Designing a minibinder against hemerythrin

The chemical problem at this site on hemerythrin, an oxygen-carrying iron protein from sipunculid worms, is one of mixed demands. The surface is mostly helical, with small alanines lying among larger nonpolar side chains, amides and charges of both signs. A binder has to cover the nonpolar parts without stranding polar groups away from water or a partner. All structures and binding effects described here come from computation, and none has been measured.

Target sequence: GFPVPDPFIWDASFKTFYDDLDNQHKQLFQAILTQGNVGGATAGDNAYACLVAHFLFEEAAMQVAKYGGYGAHKAAHEEFLGKVKGGSADAAYCKDWLTQHIKTIDFKYKGKL

Starting binder, 64 residues: MISFLEEFRELVDKFASGSGSAEDLVSEMKELLSEISDDNFSGFSEAVKETFTKAFDLLIRSLN

A model of the two together, with the target as the first chain:
Amino acid sequence: GFPVPDPFIWDASFKTFYDDLDNQHKQLFQAILTQGNVGGATAGDNAYACLVAHFLFEEAAMQVAKYGGYGAHKAAHEEFLGKVKGGSADAAYCKDWLTQHIKTIDFKYKGKL
Amino acid sequence: MISFLEEFRELVDKFASGSGSAEDLVSEMKELLSEISDDNFSGFSEAVKETFTKAFDLLIRSLN
């Protein structure tokens, strides 16, 4: 898999070249760095809210573009959300998941949104 | 917060399936957008609120 940054700080190797998506990814990196995970599904948990807001924006962008990979991409989001809500997504898991997700699954939509 | 997230995801699913009228979907999205400005999100950062707003704006623009 791709190397997980340590410290967990966004760098240009993660660029999708869509400003909104890149900014949201930076916010997720910062949230994980600060909280150590994406938290539980509670009101006021900013890391979890950041994750959900980003997923909804990304899914909306894929829908508007009629991106053919939408279904598989959304399924990956749902699987991760399930682990977060189930309490099985510790800091190391979240860092690895986000790194691999961006560089494999997100990168597939480059130039297609 | 949890209720808002569930409503948003259901609306995105309606968008994806093509079910319902465009006018009804736009109306529902605008109602959810008004909830973002309420104190329901007082504990969340402005960046998070902005991301939710942009997601709805994308979908609403696409239905017009």

The starting design meets the target through helix 1, helix 3 and loop residues. Binder L5, F8, V48, F52, A55, L58 and L59 lie along the nonpolar stretch from target A49 to A61. Binder R9 forms salt bridges with target E59 and E78, binder D13 with target K74, and binder K54 with target D20. Every substitution below is in the binder, and each step is made on the running best and compared with it.

Step 1. Looking at I2->R, the predicted binding verdict is neutral. Binder I2, in the N-terminal loop, has no steady contact with the target. The arginine comes close to target K85, another positive charge, and finds no favorable partner. Any repulsion appears too small to matter, perhaps because a loop side chain can move aside. The starting design remains the running best.

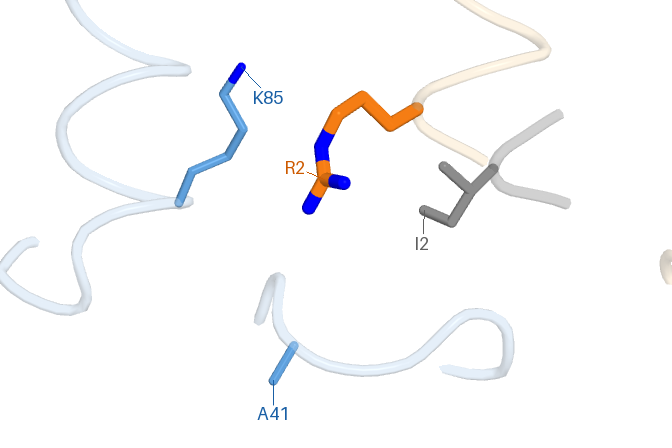
I2->R beside target A41 and K85, with the old side chain in gray, the new one in orange and target residues in blue. The close-ups each come from a single predicted structure, whose polar contacts are dashed; the text follows the consensus of the predictions, so the two can differ.

Step 2. Swap in A47->K and the design ends up a weaker binder in the prediction. The helix 3 alanine only grazes target Q27, whereas the lysine rests against it. However, the binder shifts on the target, and binder S62, far along the same helix, loses target V64. The long side chain may gain its local contact at the expense of how the whole helix sits. A47 stays.

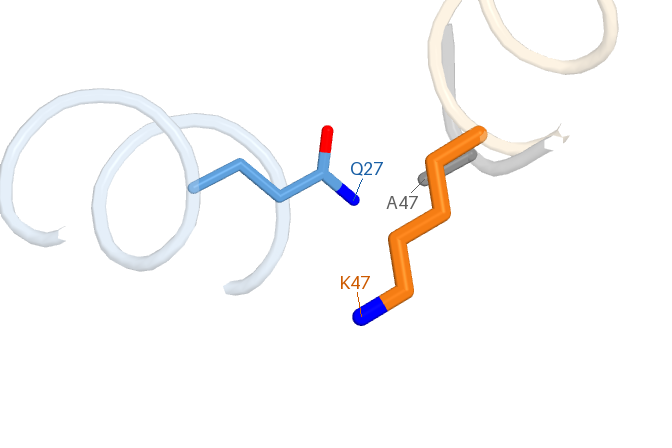
A47->K with target Q27.

Step 3. In the A55->L variant, the binder's modelled hold on the target is essentially unchanged. Either side chain at this helix 3 position lies against target L56 and F57. Elsewhere, binder L5 gains target Y48 and binder L58 gains target V64, while binder F8 and F52 lose target L56 and binder R9 loses its salt bridge to target E59. The extra bulk seems to redistribute contacts without net benefit, and it is not carried forward.

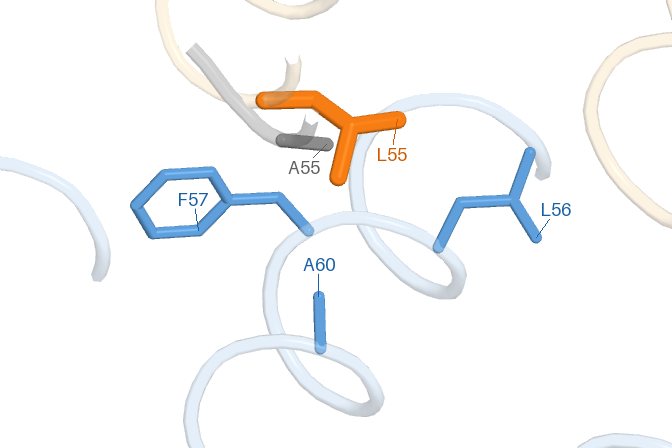
A55->L with target L56, F57 and A60.

Step 4. Looking at M1->V, F15->W, T51->F and K54->N together, the computed verdict is strongly unfavorable. No reliable bound arrangement emerges, so only the old contacts can be read. Binder M1 touches target A49, binder F15 touches target Q63, and binder T51 fits against target Q24 and A53. Binder K54 lies on target F57 and pairs with target D20. Asparagine cannot keep that salt bridge, and phenylalanine may crowd the threonine's space, but no single substitution can be blamed. All are dropped.

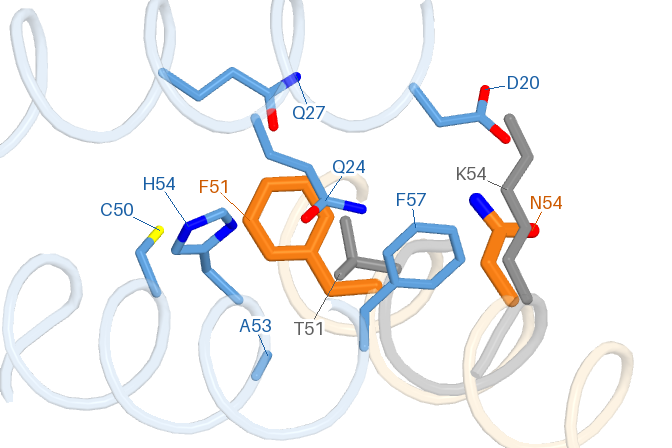
T51->F and K54->N with target D20, Q24, Q27, C50, A53, H54 and F57.

Step 5. Swap in I2->V and L59->D and the binder is predicted to end up far weaker. The variant has no dependable placement on the target. Position 2 has no steady contact to lose and tolerates arginine in step 1, so suspicion falls on position 59, where the helix 3 leucine covers target A60. Burying a carboxylate against a methyl group would be costly, although this pair does not isolate that effect. Neither substitution is kept.

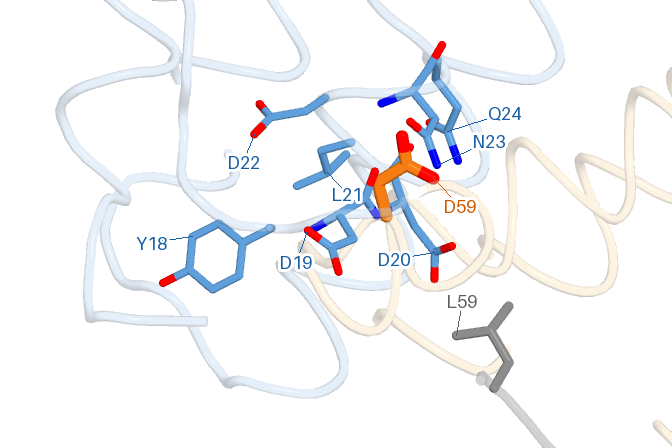
L59->D, with the variant laid onto the earlier design's pose and target Y18 through Q24 drawn.

Step 6. In the variant combining R9->K, A47->V, T51->N and F52->Y, the computed hold on the target is weaker. In helix 1, binder K9 keeps the salt bridge to target E78 and stays near the like charge of target K74, but loses target E59. Arginine's broader charged group may be better at spanning both acids. In helix 3, binder V47 meets target Q27, binder N51 trades target A53 for a hydrogen bond to that glutamine, and binder Y52 retains target A53 and L56. Binder S45 also loses its backbone hydrogen bond to target N46. The losses plausibly outweigh the gains, and the set is discarded.

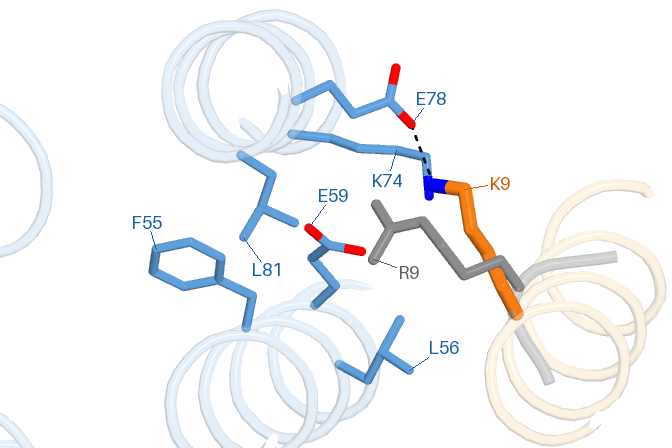
R9->K with target F55, L56, E59, K74, E78 and L81.

Step 7. Looking at R9->H, V48->P, A55->S and L59->R, the modelled verdict is heavily unfavorable. The complex cannot be placed with confidence, and there are several possible causes. Histidine is shorter than arginine and usually uncharged, a poor replacement opposite target E59 and E78. Proline can disrupt helix 3 where binder V48 meets target A49 and C50. Serine and arginine put polar groups against target L56, F57 and A60. The starting design is still the running best.

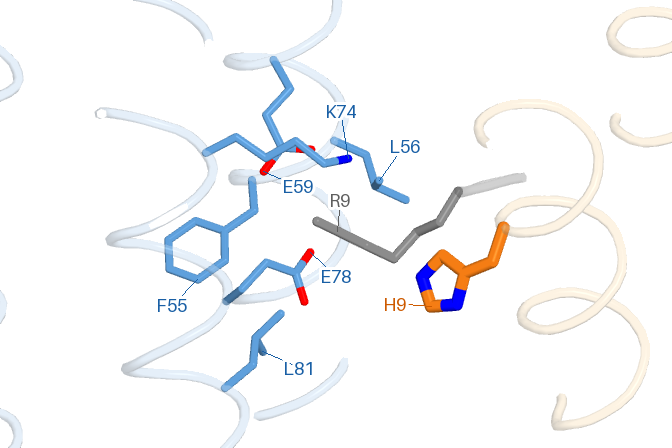
R9->H, with the variant laid onto the earlier design's pose and target F55, L56, E59, K74, E78 and L81 drawn.

Step 8. Swap in S45->L and the expected result is a much weaker binder. Binder S45, in the loop before helix 3, makes a backbone hydrogen bond to target N46, while the leucine makes no lasting contact. The binder shifts, and its R9, F44 and L58 lose target E78, A49 and F57, respectively. Leucine has the same backbone groups, so the likely explanation is that the small polar serine helps position the loop for that bond. S45 stays.

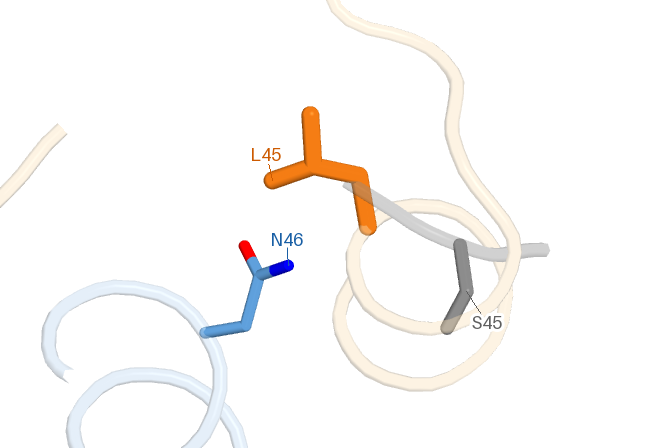
S45->L with target N46.

Step 9. In the variant with G43->L and V48->A, the binder's predicted hold on the target is stronger. The loop glycine has no steady contact, while the leucine reaches target A43. In helix 3, binder A48 keeps the valine's contacts with target A49 and C50 using less bulk. Added nonpolar contact and an easier fit could both contribute, as could alanine's preference for helices, but their shares cannot be separated. This variant becomes the running best.

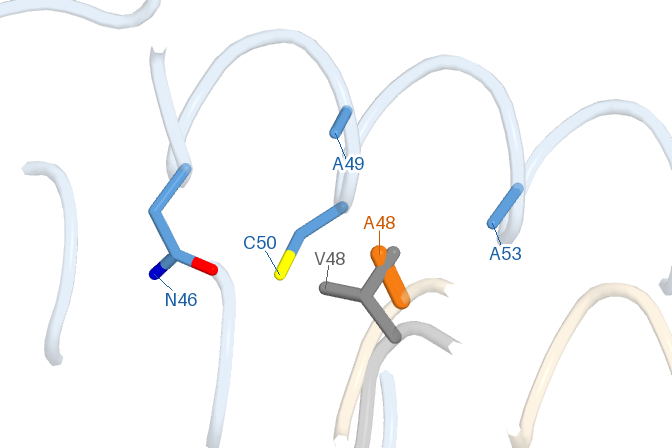
V48->A with target N46, A49, C50 and A53.

Step 10. Looking at L5->Y, D13->N, K54->R and L58->Y, the computed verdict is sharply unfavorable. No trustworthy complex is obtained. In the running best, binder L5 lies on target V52 and L56, and binder L58 on target F57, A60 and A61. Tyrosines may be too large or too polar for these spots. The other changes look milder, since binder D13 now only brushes target Y70 and arginine preserves the charge opposite target D20. The cause remains uncertain, and the step 9 design stands.

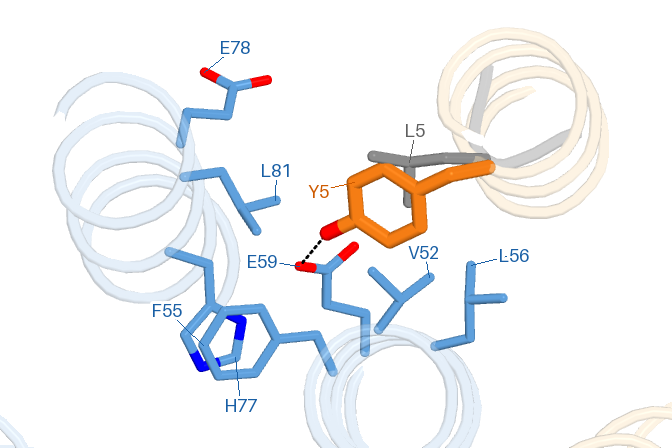
L5->Y with target V52, F55, L56, E59, H77, E78 and L81.

Step 11. Swap in L5->I, D13->N, A16->L and A47->G and the design ends up a stronger binder in the model. The binder moves, and helix 1 engages differently. Binder I5 keeps target V52 and exchanges target L56 for Y48 and A49. Binder N13 hydrogen bonds to target K74. Where binder A16 hardly reaches target Q63, the leucine lies against target E59 and Q63 and makes a backbone hydrogen bond to the latter. Binder G47, like the alanine, only skims target Q27.

Elsewhere, binder E6 gains a hydrogen bond to target Y48 and a salt bridge to target K85, and binder I2 meets target A43. Binder M1 loses target Y48 and V52, and binder F4 loses target L56. Better anchoring along helix 1 is a reasonable reading, though the credit belongs to the set. D13->N also appears in step 10, showing how little a combined outcome says about one member. All four substitutions enter the running best.

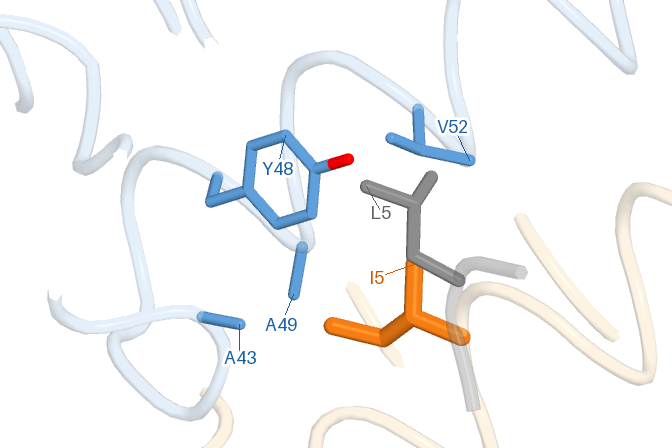
L5->I, with the old binder laid onto the new pose and target A43, Y48, A49 and V52 drawn.

Step 12. In the variant with K54->N and A55->M, the expected hold on the target is weaker. Binder N54 still touches target F57 but gives up the contact and salt bridge with target D20. Binder M55 meets target L56 and F57, as alanine does. Binder E6 and L58 pick up packing against target K85 and V64, while binder I2, L58 and L59 lose target A43, F57 and A60, respectively. Since leucine at position 55 is neutral in step 3, the missing salt bridge is the likelier cause, though methionine may contribute. The pair is not kept.

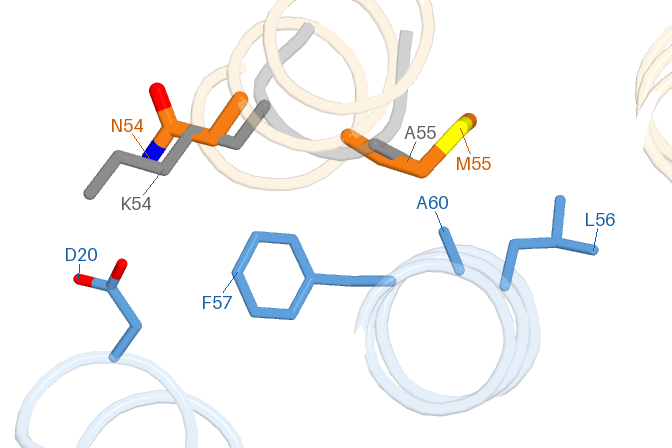
A55->M and K54->N with target D20, L56, F57 and A60.

Step 13. Looking at M1->F, the predicted verdict is unfavorable. The terminal methionine just brushes target G44, whereas the phenylalanine rests on target D45, and binder F52 trades target A49 for V52. An acidic residue is a poor partner for a nonpolar ring, but these small changes do not clearly explain the decline. M1 stays.

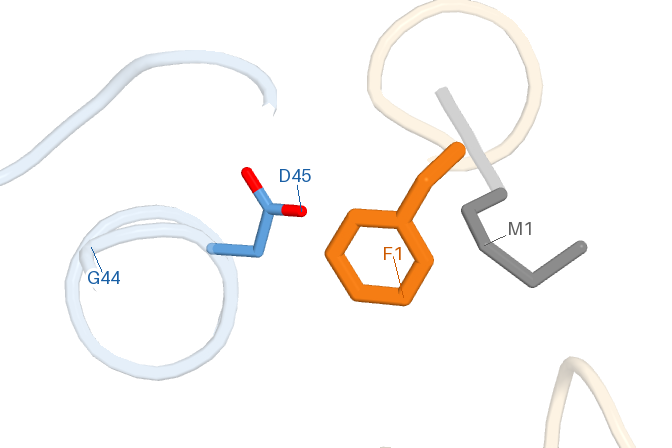
M1->F with target G44 and D45.

Step 14. Swap in F8->M, F44->W, A55->T and L58->F and the binder is computed to end up weaker. Binder M8 largely gives up the phenylalanine's contact with target L56. Binder W44 keeps target G44 and A49, and binder T55 keeps target L56 and F57, so neither adds a partner. Binder F58 retains target A60 and A61 but exchanges target F57 for V64. Binder T51 and S62 gain target F57 and V64, and binder F52 again moves from target A49 to V52. Looser coverage of target L56 may matter, but nothing isolates it. The step 11 design remains the running best.

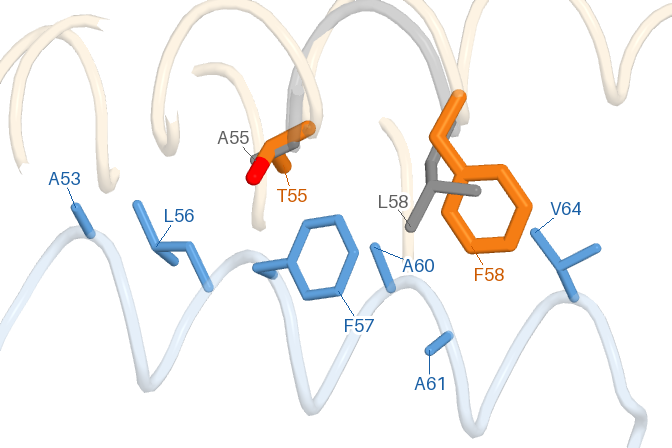
L58->F and A55->T with target A53, L56, F57, A60, A61 and V64.

Step 15. In the L59->F variant, the binder's modelled hold on the target is far weaker. Leucine sits against target A60, yet the larger phenylalanine scarcely reaches it. Binder F52 gains target V52 and L56, but binder L16 loses its backbone hydrogen bond to target Q63. With the aspartate and arginine variants in mind, this position appears to need leucine's shape as well as its nonpolar character. L59 stays.

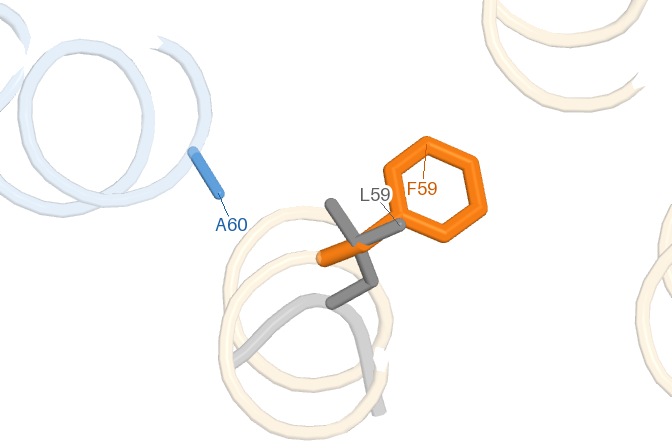
L59->F with target A60.

Step 16. Looking at V12->A, the predicted binding verdict is favorable. Both side chains at this helix 1 position touch target L56, and the only other contact changes are losses: binder I2 leaves target A43 and binder A48 leaves target A49. The contacts therefore do not explain the gain. Alanine may relieve crowding or stabilize the helix better than the branched valine. The substitution is carried forward.

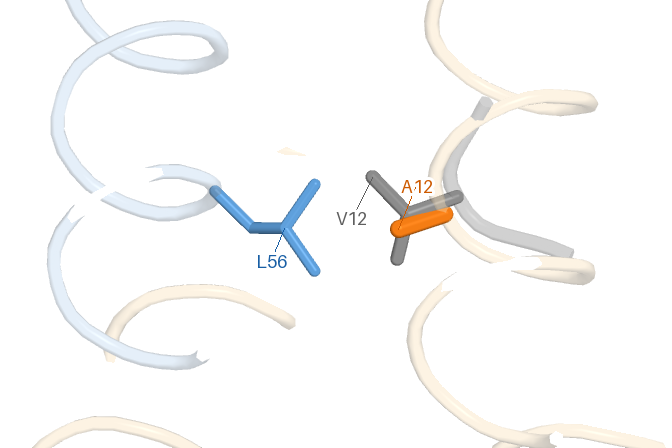
V12->A with target L56.

The step 16 design is the best overall, carrying L5->I, V12->A, D13->N, A16->L, G43->L, A47->G and V48->A. It has a confidently modelled interface and is predicted to bind far better than the starting design.

Final binder: MISFIEEFRELANKFLSGSGSAEDLVSEMKELLSEISDDNFSLFSEGAKETFTKAFDLLIRSLN

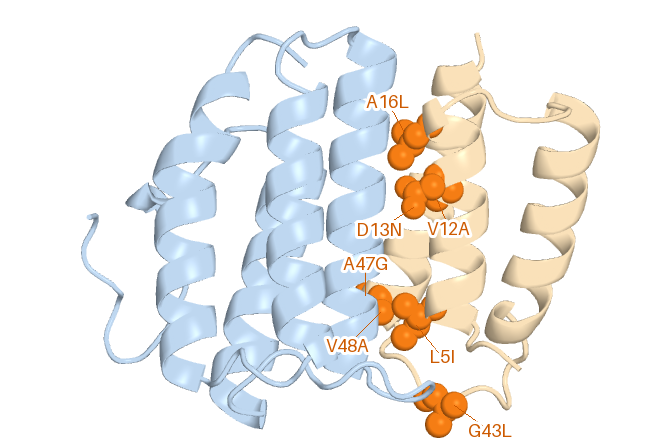
The whole final complex, with the target in pale blue, the binder in pale orange and side chains that differ from the start as orange spheres.

Against this target, the predictions favor a closely fitted nonpolar core with side chains of mixed size. On helix 1, binder I5 covers target Y48, A49 and V52, binder F8 and the small A12 share target L56, and binder L16 reaches target E59, A60 and Q63. On helix 3, they favor alanine at 48 against target C50, phenylalanine at 52 over target A49 and A53, and leucines at 58 and 59 across target F57, A60 and A61. Alanine is enough at binder position 55. In the loop, binder L43 and F44 rest on target G44.

Around that core, the favored design pairs binder E6 with target Y48 and K85, binder R9 with target E78, binder N13 with target K74, binder S45 with target N46, and binder K54 with target D20. Single substitutions give the firmest support, favoring A12, S45 and L59 and arguing against lysine at 47 or phenylalanine at 1. Combined substitutions suggest, less certainly, avoiding a charge at 59, proline at 48, aromatic rings at 5, 51 or 58, and replacement of R9 or K54. In these predictions, a larger side chain or an extra contact is not enough by itself, and it is worth keeping only if the rest of the binder still sits well.